A binder for this site on a bacterial YdhG-like domain-containing protein has a mixed surface to satisfy: strands bearing aromatic and small aliphatic side chains, bordered by loops and helices rich in polar and charged groups. It must cover the nonpolar parts while replacing the hydrogen bonds that polar groups give up when they leave water.

The target sequence: MGDAHVTKPETQLASYFAKYEPALAKLGKALRAKLRARLPGLHEIVYVYENQGSLVISYSPTERGYEGVCGIALYPDRVQLFFGQGAQLSKSDPSKLLQGSGKTVRHVVLSSVADFERAEIEALLGAALKLAKLRPDSGAKGAVIVKADEQKKRAQKQRAGRAAKPKR

The starting design, an 87-residue minibinder: MDLLTEEFVEAAYEFVRDRMPEYPILAELVKRFLEAKRAGASHEELREIAEQVLEEMILPLPDQEENGDMISELFIRLFAFVKSPEQ

Here is the predicted structure of the unmutated complex.
């Protein structure tokens, strides 16, 4: 019963969700709950991209979001389930739900929890785990790792570098 | 095996700078990788910049076909680079 305490990463994440329209934030939180239940033991790596207005949660076996199996992304007008290696999932996508044209990432726009619960989505999640050679571990607990401070530091370094006066 | 030749990284930088102006942080990080590589930076120094580029790319990959190929290839090569052993 120690789960009554709200951790600093959870407080940060809650503040990020609060920036979205209430219905969209509610959907995003519901999908997060479903993914946490489906992917026990994976970390939730949280990014904020101000230029896109997006909040991203990558589900990763490591502390690096780019090693994630899949994730959710909230935009001002939609929620996506994305797969980092989604281009390799075509044989597990007979209904052609996956969108995207690059060599790696694919996504599905979700309008409801019911959309997420479709058998076609479960097949994609299972295929993504198989591709990553991961078996979710219900005995392990993933961390919530917020990367926004590191993103902010990079942005501050960029502005400082551009603002620096040329010297010899 | 050089996964990230100067020629490729320069092309990637120019693509992001010119075709993806809404991603200025990504452009700057790719530029920093290119400049560090030209300056003879260590493998570890280059790896640290590459990891920052990868973090900026998690969802910068555009849905548009013409933008996705370069960004996808950059991602693939950066990912392979950060996993490679130090020389």
């Amino acid at each position: 019963m120690g789960d009554a305490h709200v951790t600093k990463p959870e407080t940060q994440l809650a503040s990020y969700f609060a920036k979205y329209e209430p219905a969209l934030a509610k959907l995003g939180k519901a999908l997060r709950a479903k993914l946490r239940a489906r992917l026990p033991g994976l970390h939730e790596i949280v990014y904020v991209y101000e230029n896109q207005g997006s909040l991203v949660i990558s589900y990763s076996p490591t502390e690096r979001g780019y090693e994630g199996v899949c994730g959710i992304a909230l935009y001002p007008d939609r929620v996506q389930l994305f797969f980092g290696q989604g281009a390799q999932l075509s044989k597990s996508d007979p209904s052609k739900l996956l969108q995207g044209s690059g060599k790696t990432v694919r996504h599905v726009v979700l309008s409801s929890v019911a959309d997420f619960e479709r058998a076609e989505i479960e097949a994609l999640l299972g295929a993504a785990l198989k591709l990553a050679k991961l078996r979710p571990d219900s005995g392990a607990k993933g961390a919530v790792i917020v990367k926004a401070d590191e993103q902010k530091k990079r942005a501050q370094k960029q502005r400082a570098g551009r603002a620096a006066k040329p010297k010899r | 095996m050089d996964l990230l030749t100067e020629e490729f990284v320069e092309a990637a930088y120019e693509f992001v700078r010119d075709r993806m102006p809404e991603y200025p942080i990504l452009a700057e990080l790719v530029k920093r990788f290119l400049e560090a590589k030209r300056a003879g930076a260590s493998h570890e120094e280059l790896r640290e910049i590459a990891e920052q580029v990868l973090e900026e790319m998690i969802l910068p990959l555009p849905d548009q076909e013409e933008n996705g190929d370069m960004i996808s290839e950059l991602f693939i090569r950066l990912f392979a680079f950060v996993k490679s052993p130090e020389q």

All structures and outcomes here are computed, not measured. Each candidate is made from, and compared with, the parent sequence, meaning the best design so far. Edits always refer to the binder.

The first candidate carries E56A, removing a helix 3 glutamate that forms a salt bridge with target R154. With E56A, the binder is predicted to be on par with the parent sequence, which is kept. Alanine finds no lasting partner, so this bridge appears dispensable, perhaps because binder E55 also pairs with that arginine.

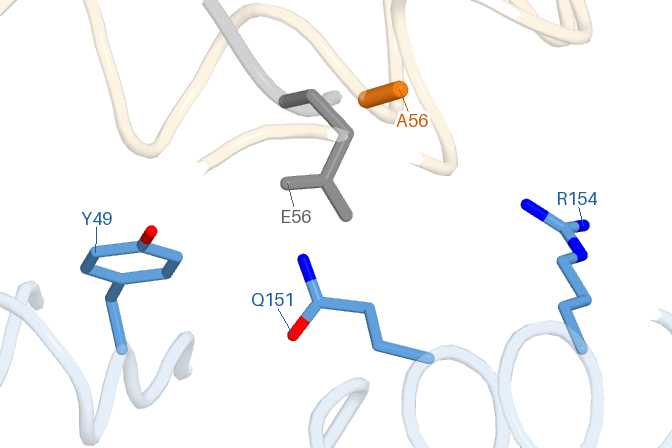
E56A near target Y49, Q151 and R154, with the old side chain gray, the new one orange and target residues blue. These views use one predicted model apiece and draw its polar contacts as dashes; only those that persist from model to model count as bonds in the text.

Next, R32Q is paired with L59Q. Binder R32, in helix 2, only grazes target Q158, while L59, in helix 3, rests against target V56, A73, Y75 and F82. This variant is modelled to engage the target far more strongly and becomes the parent sequence. Binder Q32 stays marginal, but Q59 lies against target Y49 and hydrogen-bonds to target Q52, and binder P60 now meets target F82. A polar side chain may suit this tyrosine-lined edge, although neither edit is tested alone.

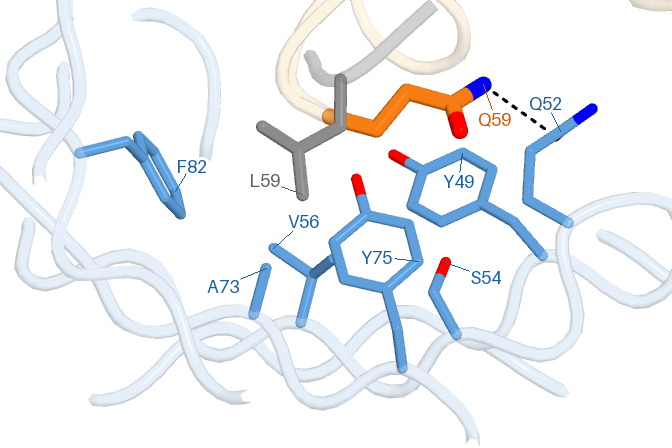
L59Q among target Y49, Q52, V56, A73, Y75 and F82.

L54F enlarges a helix 3 leucine lying on target Y66, and the accompanying Q64N shortens a loop glutamine that brushes target S101. The variant is expected to bind far worse and is dropped. Both new residues keep the old partners, but binder I58 loses target F82 and binder F79 loses target E67. The larger ring may disturb nearby packing, though the two effects cannot be separated.

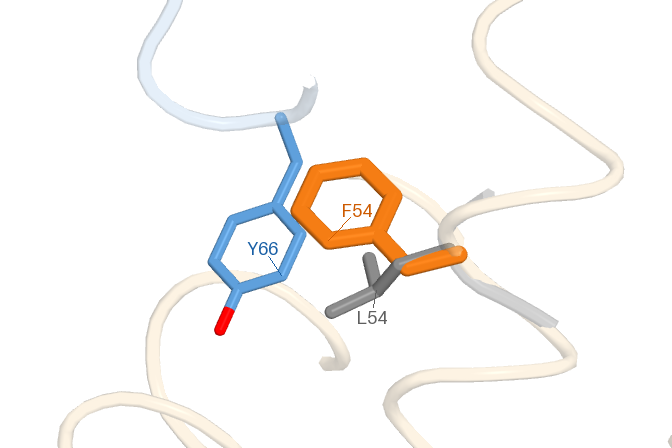
L54F beside target Y66.

Y23N replaces a loop tyrosine that leans on target Q52. With it in place, predicted binding is looser. The asparagine hardly reaches target N51, and binder E22 and P24 lose their contacts with target Q52 and N51, respectively. The ring probably helps seat this whole stretch.

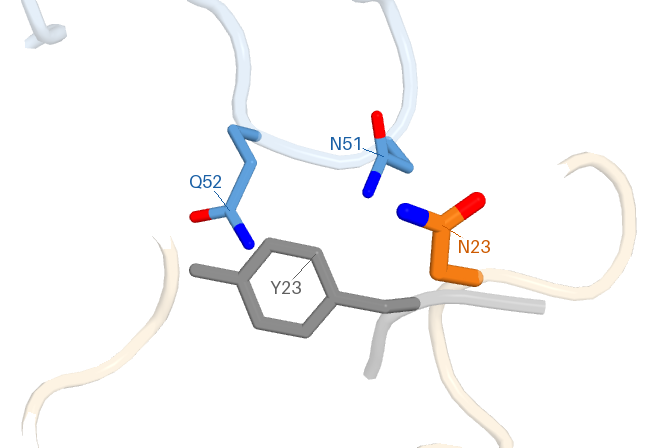
Y23N beside target N51 and Q52.

Q59L and D63E arrive together, restoring leucine where glutamine meets target Y49 and Q52 and lengthening a loop aspartate that touches target G100. The computed verdict is a large loss. Leucine contacts target V56 and F82, the glutamate only skims target Q80, and binder E55 loses its salt bridge to target R154. This fits a preference for glutamine at 59, but D63E may share the blame.

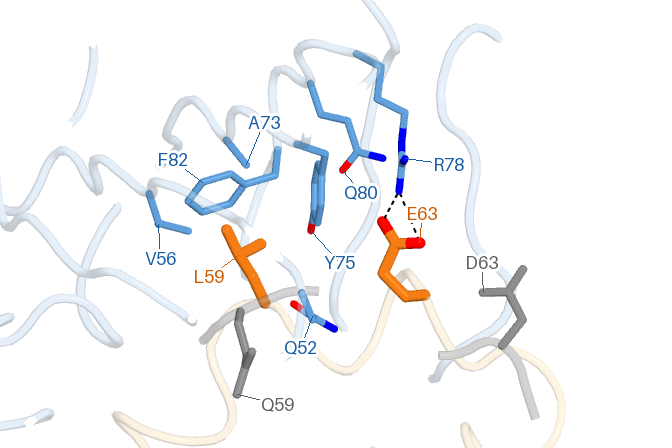
Q59L and D63E near target Q52, V56, R78, Q80 and F82, with the old binder laid onto the new pose.

E55Q neutralizes a helix 3 glutamate that hydrogen-bonds to target Y47 and pairs with target R154, close to the like charge of target E150. The edit lowers predicted affinity. Glutamine still touches target Y47 and keeps a backbone hydrogen bond to target Y49, but both polar side-chain links vanish. They seem to be worth more than any relief from repulsion.

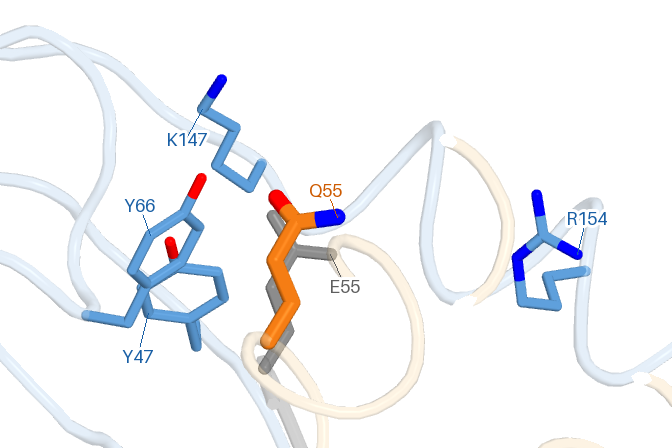
E55Q among target Y47, Y66, K147 and R154.

I58F puts a ring in helix 3 where isoleucine nestles against target Y47, G65, Y66 and F82. The prediction is a poorer binder than the parent sequence. Phenylalanine keeps those partners and adds target V56 and S58, yet contacts around binder residues 22 to 24 rearrange. Its bulk may shift the binder, so touching more residues need not mean fitting better.

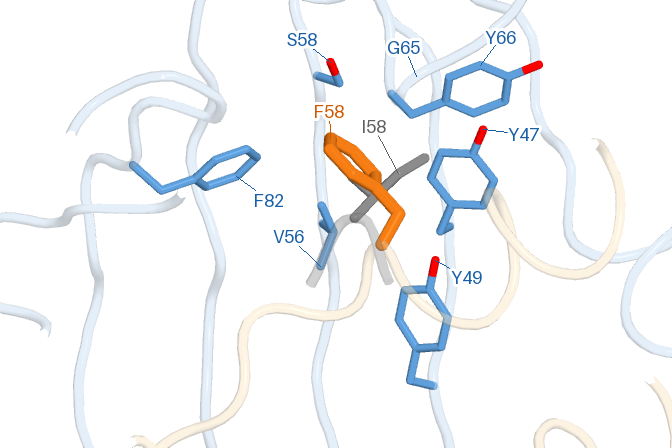
I58F among target Y47, V56, S58, G65, Y66 and F82.

E73R reverses the charge of a helix 4 glutamate paired with target K103. The variant is modelled to engage the target about as strongly as the parent sequence, which stays. Arginine makes no stable contact. The lost bridge probably contributes little, as is common when water competes for both charges.

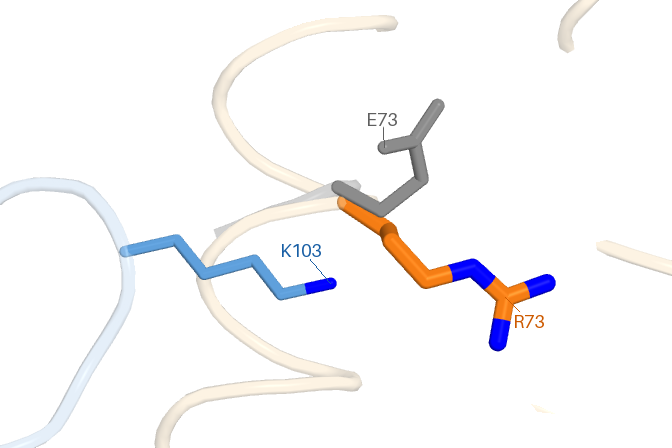
E73R beside target K103.

P24Q exchanges a helix 2 proline that sits against target N51. This variant is expected to bind about equally well and is not carried forward. Glutamine just grazes target R162, while binder E22 and Q59 gain hydrogen bonds to target N51, possibly offsetting the lost packing.

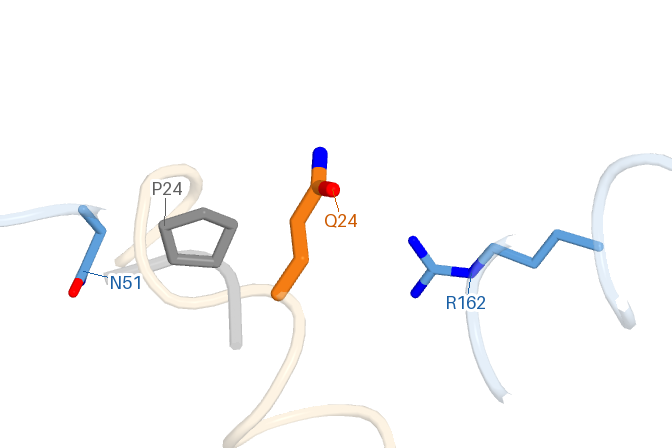
P24Q with target N51 and R162.

E51N alters a helix 3 glutamate that both touches and hydrogen-bonds to target Y66. Once it is made, the modelled binder holds the target more loosely. Asparagine keeps the hydrogen bond and adds contact with target R64, so local contacts do not readily explain the result. The missing charge may matter, as may binder I58 slipping off target F82.

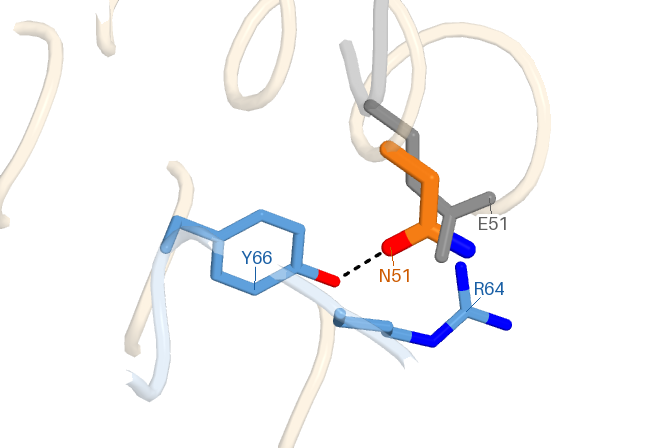
E51N with target R64 and Y66.

Y23S revisits the loop tyrosine resting on target Q52, this time with serine. The computed verdict is a loss. Like asparagine, serine scarcely reaches target N51, and the same contacts of binder E22 and P24 disappear. Two small polar replacements behaving alike suggest that the ring's size matters and that a hydroxyl alone cannot substitute.

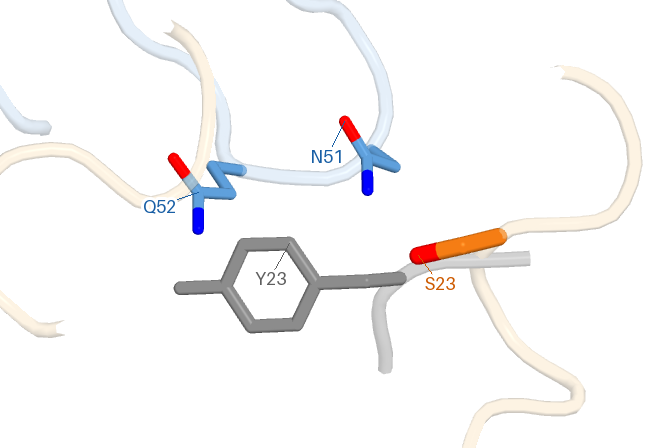
Y23S beside target N51 and Q52.

P62I replaces a proline at the end of helix 3 that has no lasting target contact. The edit raises predicted affinity, and this candidate becomes the parent sequence. Isoleucine settles onto target V56, A73 and F82, and its backbone hydrogen-bonds to target H107. It probably helps by covering the nonpolar patch that binder L59 originally occupied, while Q59 keeps a polar role. The gain comes even though binder E51 loses target Y66.

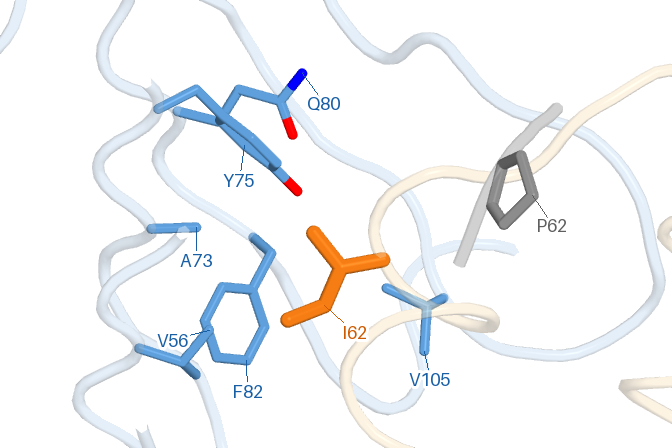
P62I near target V56, A73, Y75 and F82, with the old binder laid onto the new pose.

I25W is combined with Q64F. In the parent sequence, I25 of helix 2 lies along target R154, A155 and Q158, and Q64 now hydrogen-bonds to the backbone of target S101. The pair is predicted to make a poorer binder. Phenylalanine only brushes target S101, and tryptophan loses target R154, as does the salt bridge from binder E55. Disruption around that arginine is a plausible cause, but either edit could be responsible.

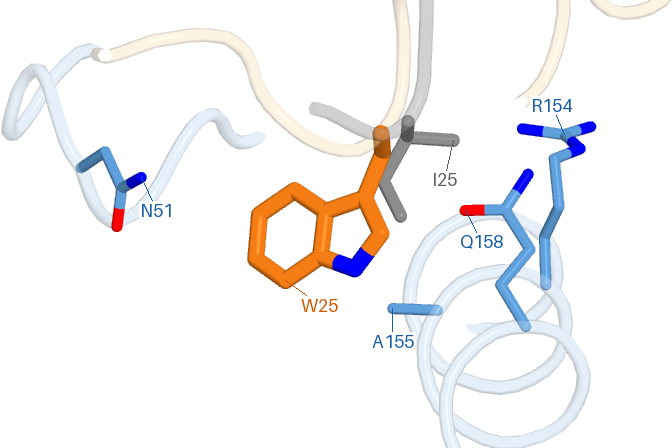
I25W near target N51, R154, A155 and Q158.

Q64I changes only the loop glutamine that bonds to target S101. The variant is computed to engage the target about as strongly as the parent sequence, which is retained. Isoleucine makes a backbone-to-backbone hydrogen bond with the same serine, suggesting that the side-chain amide is not essential.

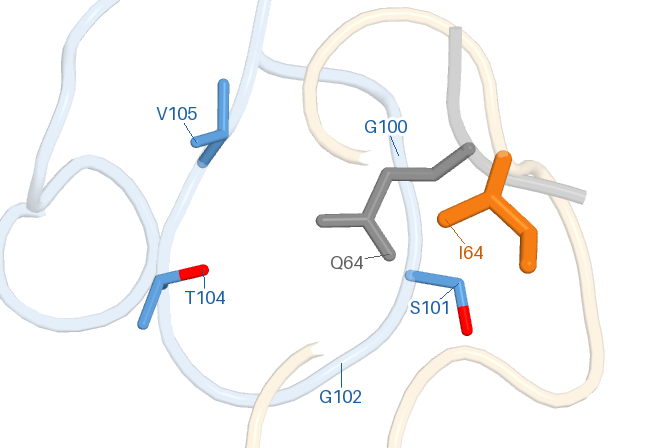
Q64I beside target G100, S101 and G102.

Q59Y comes with Q64P. Binder Q59 by now sits among target Y49, Q52 and Y75 and hydrogen-bonds to target S54 and Y75, while binder Q64 holds target S101. This variant is expected to bind worse. Tyrosine keeps the packing and makes a backbone hydrogen bond to target Y49, but lacks the glutamine's bonds. Proline, which has no backbone NH, barely reaches target S101. Lost hydrogen bonding at either position could account for the decline.

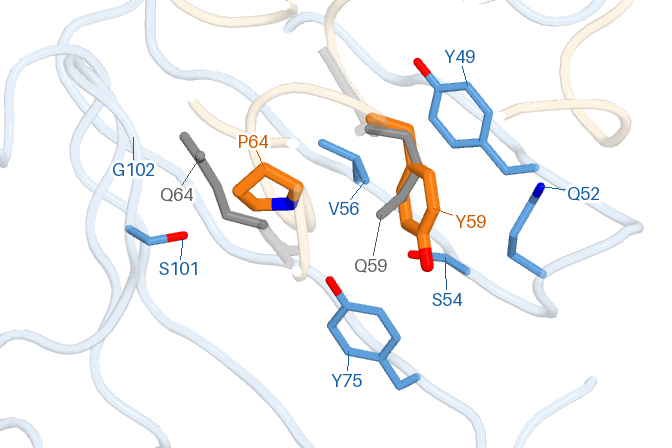
Q59Y and Q64P with target Y49, Q52, S54, Y75 and S101.

E28H swaps a helix 2 glutamate lying against target Q158. Predicted affinity is essentially unchanged, and the edit is not kept. Histidine makes the same contact, which apparently needs no negative charge.

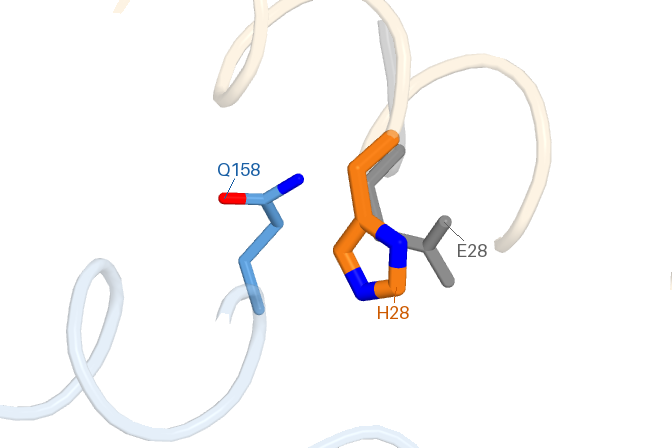
E28H beside target Q158.

The best design overall carries R32Q, L59Q and P62I. It is predicted to bind far better than the starting design, with a confidently modelled interface.

Its sequence: MDLLTEEFVEAAYEFVRDRMPEYPILAELVKQFLEAKRAGASHEELREIAEQVLEEMIQPLIDQEENGDMISELFIRLFAFVKSPEQ

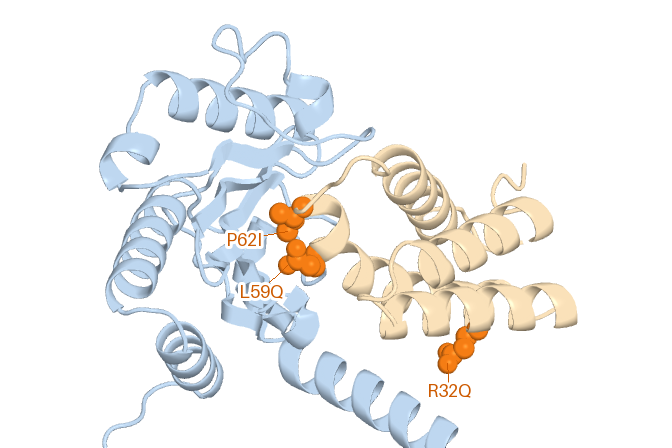
The final complex, with the target pale blue, the binder pale orange and side chains that differ from the start as orange spheres.

The predictions favor an interface carried by binder helix 3. Position 55 wants glutamate, for target Y47, K147 and R154, and position 62 wants a nonpolar side chain such as isoleucine over target V56, A73 and F82. Isoleucine at 58 and leucine at 54 suit target Y66, and glutamine at 59 suits target S54 and Y75, although the evidence for 54 and 59 comes only from paired edits. Glutamate is preferred to asparagine at 51, and outside the helix, tyrosine at 23 is favored against target Q52.

Binder positions 24, 28, 56, 64 and 73 each tolerate the single edit tried. The predictions argue against neutralizing 55, putting small polar residues at 23 or placing phenylalanine at 58, and more tentatively against aromatic bulk at 25, 54 and 59.